The target was an MmcQ/YjbR family DNA-binding protein from Maritalea.

Target sequence: MLSREEFEAYCFALPHTTHVVQWGNASVFKIGGKIFAIYSRWDTEDKDIISFKASDDSFRILPEQTGIAPAKYLARAKWVQVNEDAGWSAEDFHAYIENAYKIVFAKLPKKVKDTL

Starting nanobody, numbered sequentially along its chain: QVQLQESGGGLVQAGGSLRLSCAASGSLSENSTVTWYRQAPGKQREWVATMRNSGYIVYASSVEGRFTLSRDNAKNTVYLQMNSLKPEDTAVYYCNLFQGFTRYWGQGTQVTVSS

Predicted complex (target, then binder):
Amino acid sequence: MLSREEFEAYCFALPHTTHVVQWGNASVFKIGGKIFAIYSRWDTEDKDIISFKASDDSFRILPEQTGIAPAKYLARAKWVQVNEDAGWSAEDFHAYIENAYKIVFAKLPKKVKDTL
Amino acid sequence: QVQLQESGGGLVQAGGSLRLSCAASGSLSENSTVTWYRQAPGKQREWVATMRNSGYIVYASSVEGRFTLSRDNAKNTVYLQMNSLKPEDTAVYYCNLFQGFTRYWGQGTQVTVSS
Repeated sequence: MLSREEFEAYCFALPHTTHVVQWGNASVFKIGGKIFAIYSRWDTEDKDIISFKASDDSFRILPEQTGIAPAKYLARAKWVQVNEDAGWSAEDFHAYIENAYKIVFAKLPKKVKDTL
Repeated sequence: QVQLQESGGGLVQAGGSLRLSCAASGSLSENSTVTWYRQAPGKQREWVATMRNSGYIVYASSVEGRFTLSRDNAKNTVYLQMNSLKPEDTAVYYCNLFQGFTRYWGQGTQVTVSS
């Protein structure tokens, strides 16, 4: 499981991202004003979770793993959430967070992309 | 296509200093970030520090105050100055560039800090 510091460092290392703390202490990263990744304790099991925008394929496949579920309140937008029970490495988290960034960036309006 | 080459690693006594270099074969864009990672034997790769193209820098808490990132744009090179080195800083240090939605990695440079 990434620590909050590691999560924030990785998201900060993606170009042009912005950071806010919202919703009672969730660490939220945006690109072009749109959220792509969140570190929170929203899970009812009182565990840290990392939530991110998933591809269509990842949204279908990832929740089959222990510790991974469709993100609460964001499932219709094809988000997943991952906790420590998934046993993911830092490299696993990095790859999916980066892909989330790319997915969200690609869907930004051209005018927004041009201001970045 | 960008190639990265790290250099400057070696053996140093605790309390000593080293400067690592990450030289890029091509121009660094406005939309790039340069990150140093390190990996000790048997451990996961650990984030050390990141510099945005704007010059904004963030350090891991374990190295803040001891390590300094800097850049020479004329040489397309990023430097990691490592001071007050400790045995726990022993690792292979990797330079990473995120540019054009592609990640480029150097091959790494070994840093060994003896007690």

All structures and binding outcomes here were predicted by computation, and none was measured.

Predicted binding shift for N31L, R52G and F98L: a large decrease. In the starting binder, N31 in CDR1 had hydrogen-bonded to target H16, R52 in CDR2 to target T17 and the F12 backbone, and F98 in CDR3 had rested on target L14, P15 and E98. The mutant could not be placed reliably. Glycine has no side chain to replace the arginine's bonds, one plausible cost among the three changes. The start remained the working design.

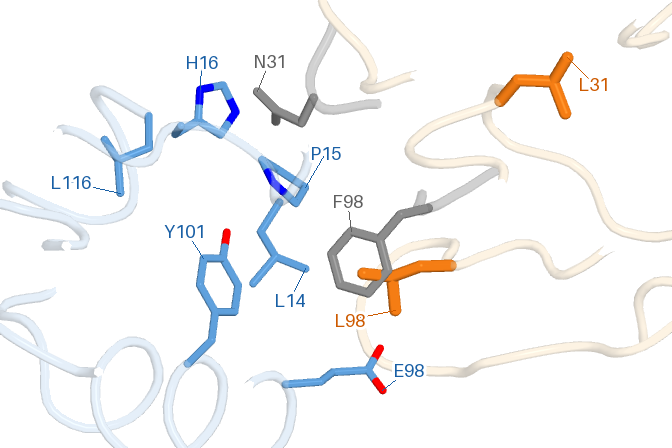
F98L and N31L near target L14, P15, H16 and E98, with old side chains gray, new ones orange and target residues blue. The close-ups each come from a single predicted structure, whose polar contacts are dashed; the discussion ignores those that don't recur across predictions.

Entry for E30K, S32N and R103K: relative to the working design, predicted binding deteriorated. Binder E30 and S32 in CDR1 had only grazed target H16 and P15, while R103 in CDR3 had a hydrogen bond to target Y10 and a salt bridge to target E98. Lysine kept that positive charge, but no dependable pose emerged to show what went missing.

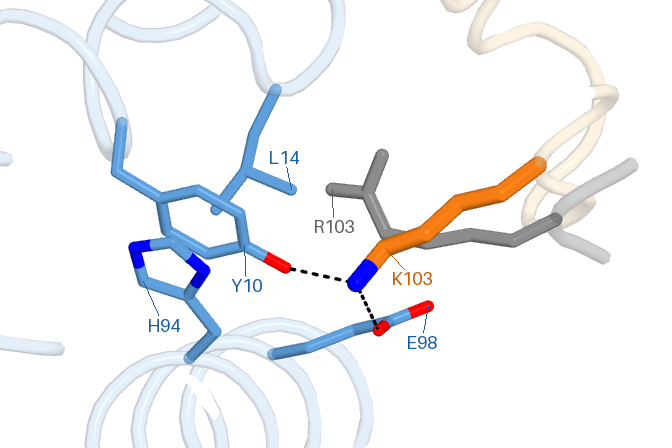
R103K beside target Y10, L14, H94 and E98.

Against the target, the Y56F and R103Y mutant was predicted to perform far worse than the working design. Binder Y56 in CDR2, which had lain against target F12, lost its hydroxyl, and position 103 lost the charge that had paired with target E98. The binding mode was uncertain, leaving the two effects unseparated.

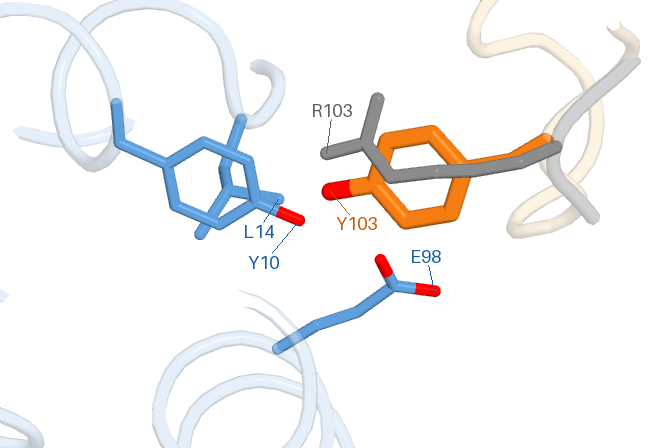
R103Y, laid onto the earlier design's pose, with target Y10, L14 and E98.

Modelled effect of T50F, F98D and R103T on binding: a large decrease. Binder T50 in CDR2 had sat against target A13, where a phenyl ring may have been too bulky. Aspartate at 98 put a negative charge where phenylalanine had met the target's nonpolar L14 and P15 and acidic E98, and threonine at 103 could form no salt bridge. Without a trustworthy pose, these remained possible causes only.

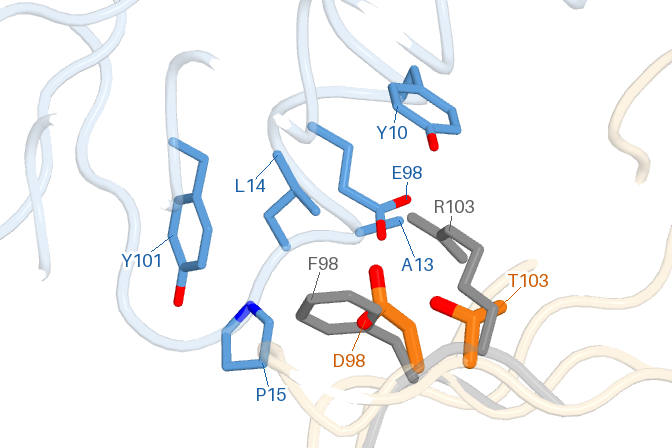
F98D and R103T, overlaid on the earlier pose, near target Y10, L14, P15 and E98.

For I57T and V58R, predicted binding improved greatly relative to the working design. Both changes lay in CDR2. Binder I57 had made no lasting contact, and T57 just brushed target F12, while R58 leaned on F12 as valine had. Arginine's long chain and flat charged tip can cover an aromatic ring, and its charge may have suited the nearby target E8, though the small contact differences did not explain so large a gain. This mutant became the working design.

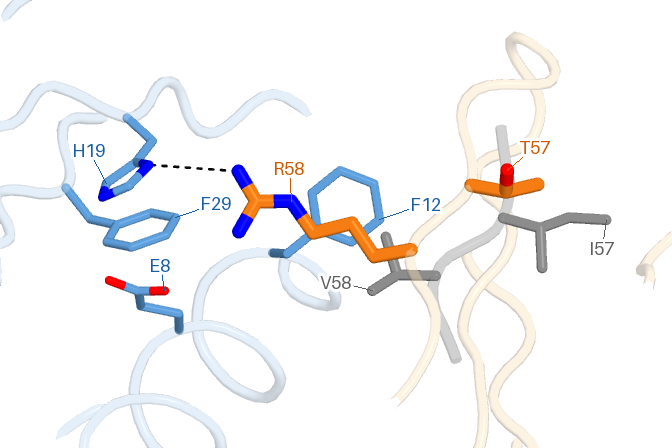
V58R and I57T with target E8, F12, H19 and F29.

The T33W, R52D and R58Y mutant performed far worse than the working design in the prediction. Binder T33 in CDR1 had hydrogen-bonded to the backbone of target A13, a close approach probably ill suited to tryptophan. Aspartate at 52 could not donate hydrogen bonds as arginine had, and tyrosine removed the charge at 58. No reliable complex was obtained to distinguish these costs.

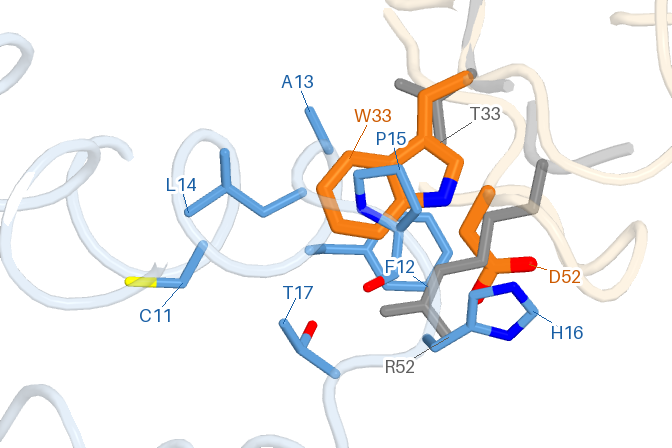
T33W and R52D, set on the earlier pose, beside target F12, A13, P15 and T17.

Computed binding shift for T33S, Y56Q and F98L: an increase. Binder S33 kept the hydrogen bond to the target A13 backbone, Q56 still lay against target F12, and L98 retained only target L14 of the phenylalanine's partners. Elsewhere, binder N31 gained contact with target P15, and salt bridges formed from binder R45 to target E91 and from binder R58 to target E8, although binder F101 lost target F105. The smaller side chains may have let the nanobody settle differently. All three changes were carried forward.

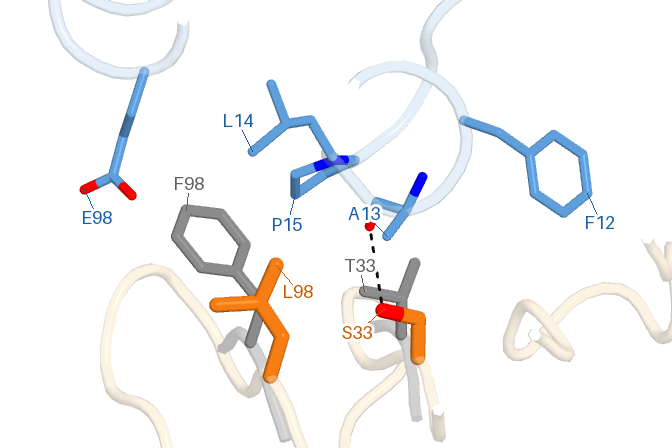
F98L and T33S near target A13, L14, P15 and E98.

Entry for L28I, N31T and T102Q: relative to the working design, predicted binding was essentially unchanged. Binder positions 28 in CDR1 and 102 in CDR3 had no persistent contact before or after. T31 stayed against target P15 but lacked the asparagine's hydrogen bond to target H16, suggesting that this bond contributed little. The changes were not kept.

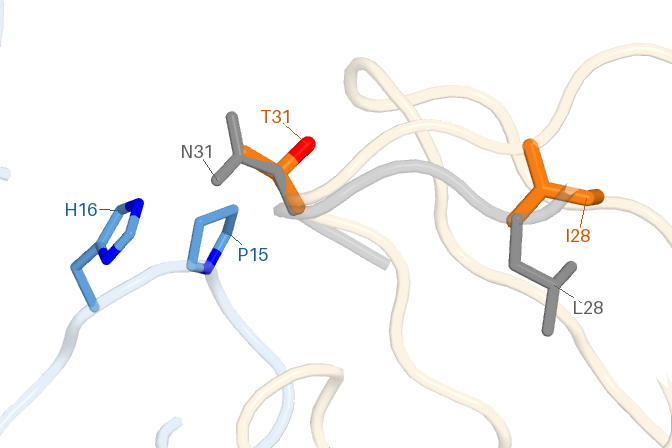
N31T and L28I with target P15 and H16.

Against the target, the N31T and V34L mutant was modelled as on par with the working design. Binder T31 again kept target P15 and gave up the bond to H16, while position 34 in CDR1 stayed out of the interface. Threonine thus appeared tolerable at 31 in two different combinations, and the working design stood.

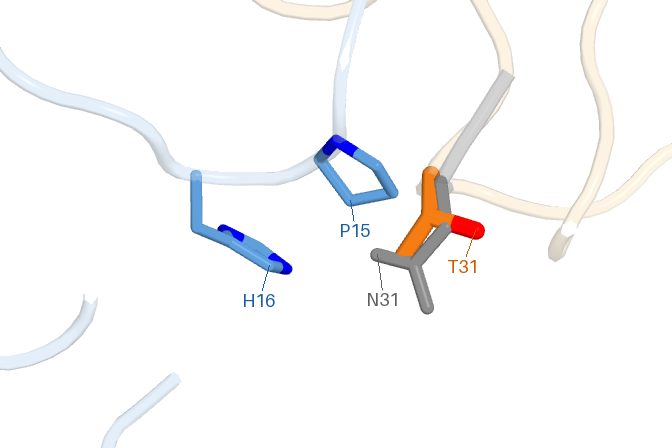
N31T beside target P15 and H16.

Predicted effect of T57D, R58K and R103L on binding: a large decrease. In the working design, binder R58 lay on target F12, paired with target E8 and hydrogen-bonded to target H19, a combination that lysine's smaller tip might not reproduce. Aspartate added a negative charge beside it, and leucine at 103 could make neither polar contact with target Y10 and E98. The mutant's placement was too uncertain to single out a cause.

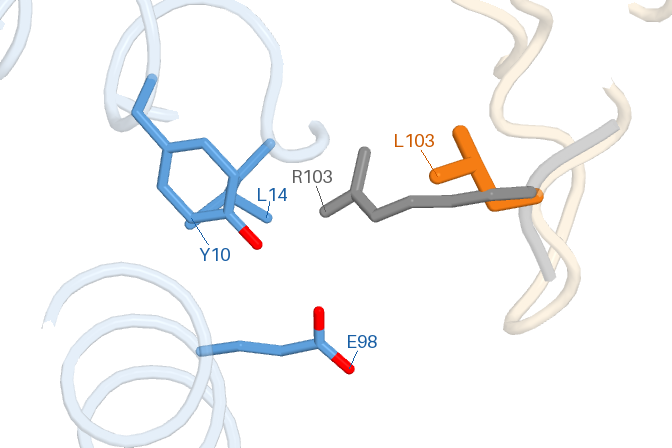
R103L, superimposed on the earlier pose, near target Y10, L14 and E98.

With F101S and R103D, computed binding deteriorated sharply relative to the working design. Binder F101 in CDR3 had nestled against the target's helical E98, Y101 and K102, whereas serine only skimmed E98 and K102. Binder D103 held no stable contact, and L98 picked up target A13. Loss of the ring's broad surface probably hurt, and the aspartate may also have been repelled by target E98.

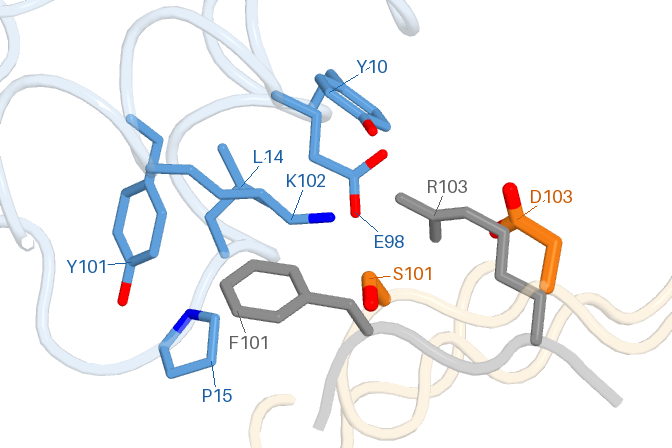
F101S and R103D with target Y10, E98, Y101 and K102.

The L98F and G100M mutant was predicted to perform worse than the working design. Phenylalanine at binder 98 regained target P15 and E98, and binder F101 regained target F105. M100 made no lasting contact where glycine had grazed target P15. However, binder N31 lost target P15, and the salt bridge from binder R45 to target E91 disappeared. This reversed several shifts that had accompanied leucine, suggesting that the larger ring gained local contact at the expense of the overall fit, although methionine may have contributed.

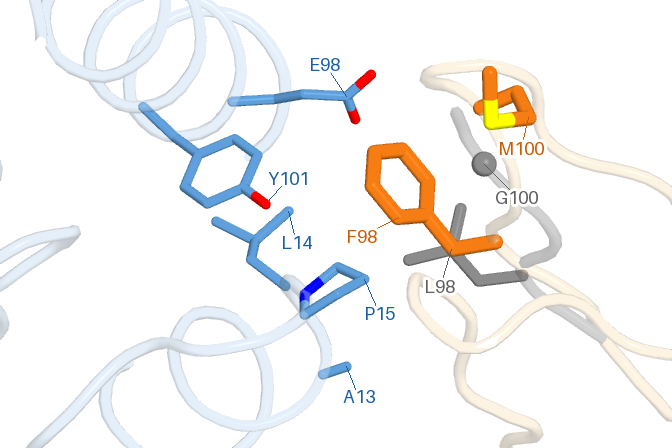
L98F and G100M near target L14, P15, E98 and Y101.

Modelled binding shift for R52S and F101Y: a decrease. Binder S52 still touched target F12 but lost the hydrogen bonds to target F12 and T17. The new binder tyrosine kept target Y101 and K102 but not E98. Binder N53 formed hydrogen bonds to target H16, while binder N31 and R45 lost their respective contacts with target P15 and E91. The new bonds apparently did not make up for the losses.

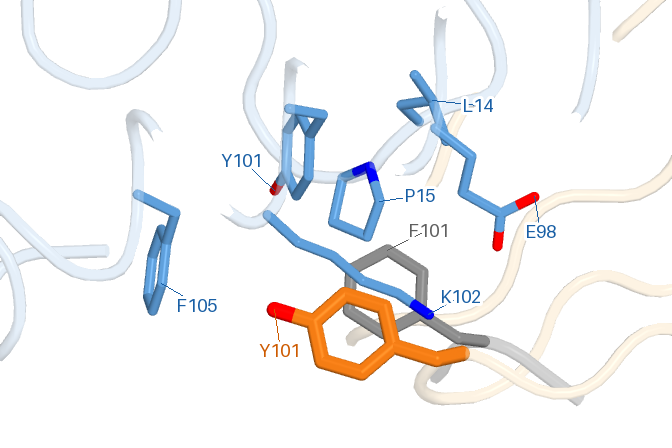
Binder change F101Y beside target E98, Y101, K102 and F105.

Entry for S33V, R52S and L98G: relative to the working design, predicted binding deteriorated greatly. Valine lacked the hydroxyl suited to bonding with the target A13 backbone, serine lacked arginine's reach toward target T17, and glycine removed the side chain that had met target L14. Any of these could have mattered, and the mutant had no well-defined pose.

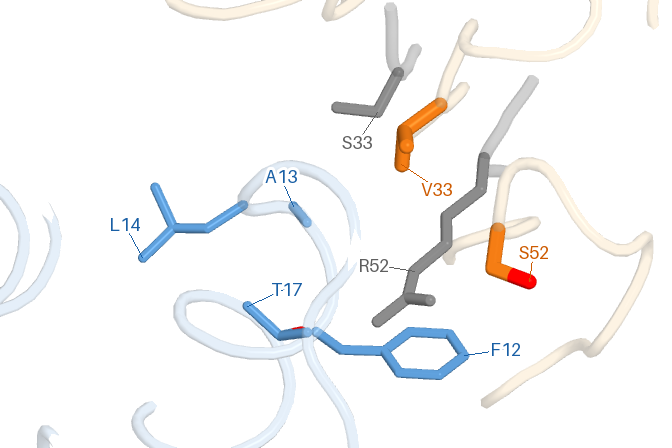
R52S and S33V with target F12, A13, L14 and T17.

Against the target, the R52Y, R58W and F101Y mutant was computed to perform far worse than the working design. Both CDR2 arginines around target F12 became aromatic, and the CDR3 ring gained a hydroxyl. No credible placement resulted. Aromatic rings might seem good partners for F12, but they probably could not replace the arginines' polar links to the target backbone, T17, E8 and H19.

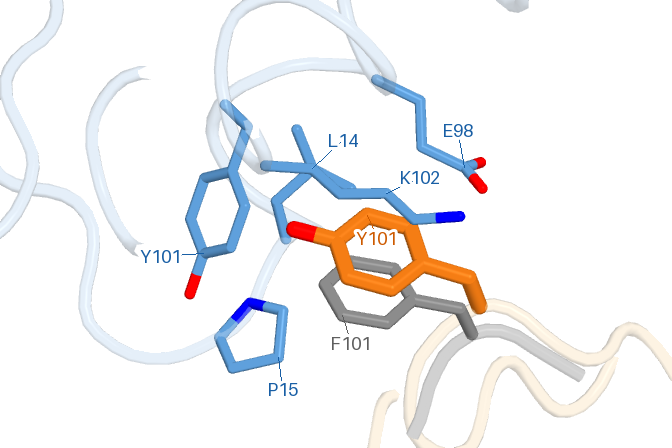
Binder change F101Y, laid onto the earlier pose, near target L14, E98, Y101 and K102.

Predicted effect of E30S, G100N and R103N on binding: an increase. None of the new side chains held a steady contact, so binder position 103 gave up its hydrogen bond to target Y10 and its salt bridge to target E98. Meanwhile, binder L98 moved from target L14 to A13, and binder F101 took up L14. Exposed polar pairs compete with water and can be worth little, so this nonpolar repacking may have outweighed their loss, but the contacts did not reveal which change helped. All three entered the working design.

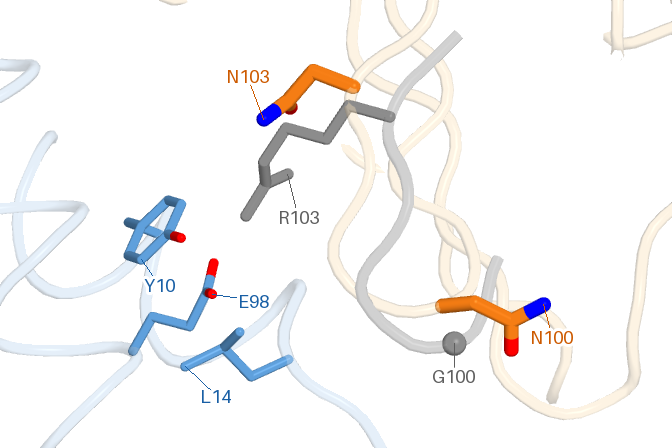
R103N and G100N with target Y10, L14 and E98.

For T50G, R52T and T57S, modelled binding deteriorated steeply relative to the working design. Binder T50 had rested on target F12 and A13, R52 had bonded to target F12 and T17, and T57 had lightly touched F12. Shortening all three probably stripped CDR2 of much of its hold, although no reliable pose was available to confirm it.

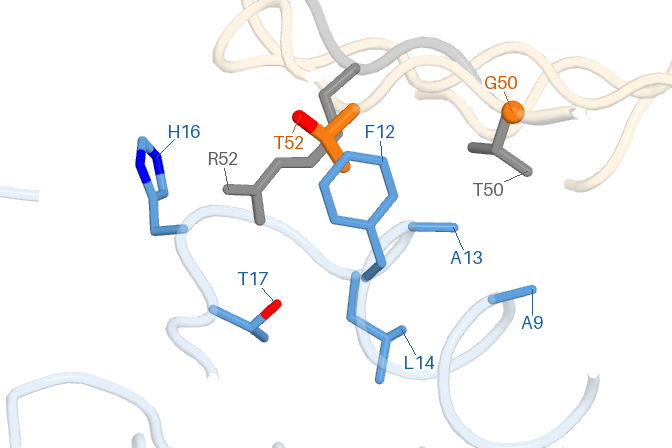
R52T and T50G, overlaid on the earlier pose, beside target A9, F12, A13 and T17.

The N31V, R52D and F101H mutant was predicted to perform far worse than the working design. Valine could not keep the hydrogen bond to target H16, though threonine had lost it without evident cost. Likelier causes were the charge reversal at binder 52 and the smaller, more polar histidine where phenylalanine had met target L14, E98, Y101 and K102. The complex was too uncertain to test either idea.

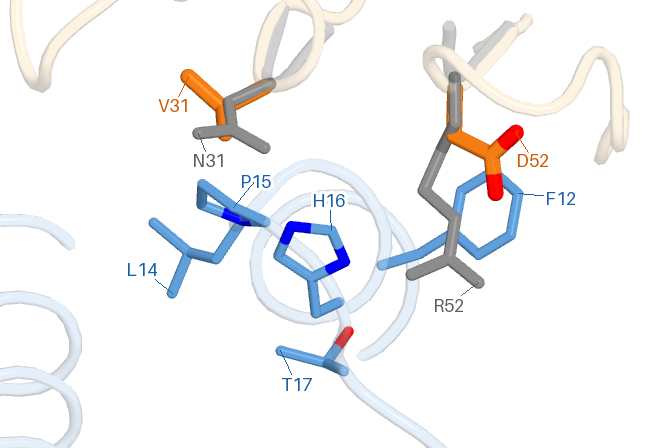
R52D and N31V, set on the earlier pose, near target F12, P15, H16 and T17.

The best design overall carried E30S, T33S, Y56Q, I57T, V58R, F98L, G100N and R103N. It had a confidently modelled interface and was predicted to bind far better than the start.

Final sequence: QVQLQESGGGLVQAGGSLRLSCAASGSLSSNSSVTWYRQAPGKQREWVATMRNSGQTRYASSVEGRFTLSRDNAKNTVYLQMNSLKPEDTAVYYCNLLQNFTNYWGQGTQVTVSS

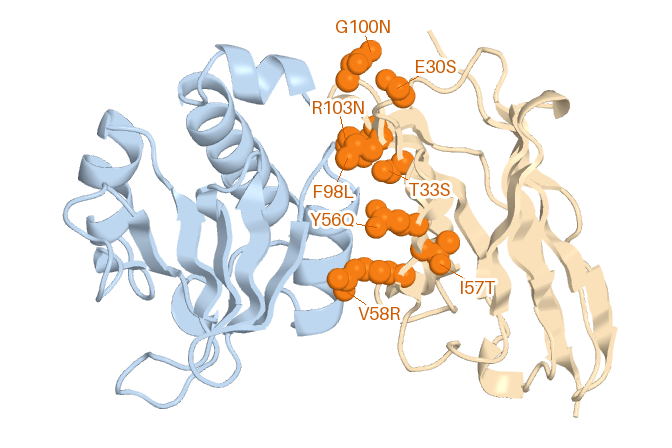
The whole final complex, with the target pale blue, the binder pale orange and side chains that differ from the start as orange spheres.

The predictions favored a binder that surrounded target F12 with CDR2 and bonded to the polar groups around it. That meant arginine at 52 for target T17 and the neighboring backbone, arginine at 58 for target E8 and H19, and threonine at 50 and glutamine at 56 against the ring. They also favored a small hydroxyl side chain at binder 33 for the target A13 backbone, leucine at 98 beside A13, and phenylalanine at 101 against target L14, E98, Y101 and K102. In the binder framework, W47 lay on target E5 and A9, and S61 hydrogen-bonded to E5, though neither was varied.

The changes to avoid, by these predictions, were replacing binder R52, R58 or F101, putting tryptophan or valine at 33, phenylalanine or glycine at 50, or aspartate or glycine at 98. Each came with other changes, so these were patterns rather than isolated effects. By contrast, the hydrogen bond from binder 31 to target H16 appeared dispensable, and although most mutants that replaced binder R103 fared worse, the best design did without its salt bridge.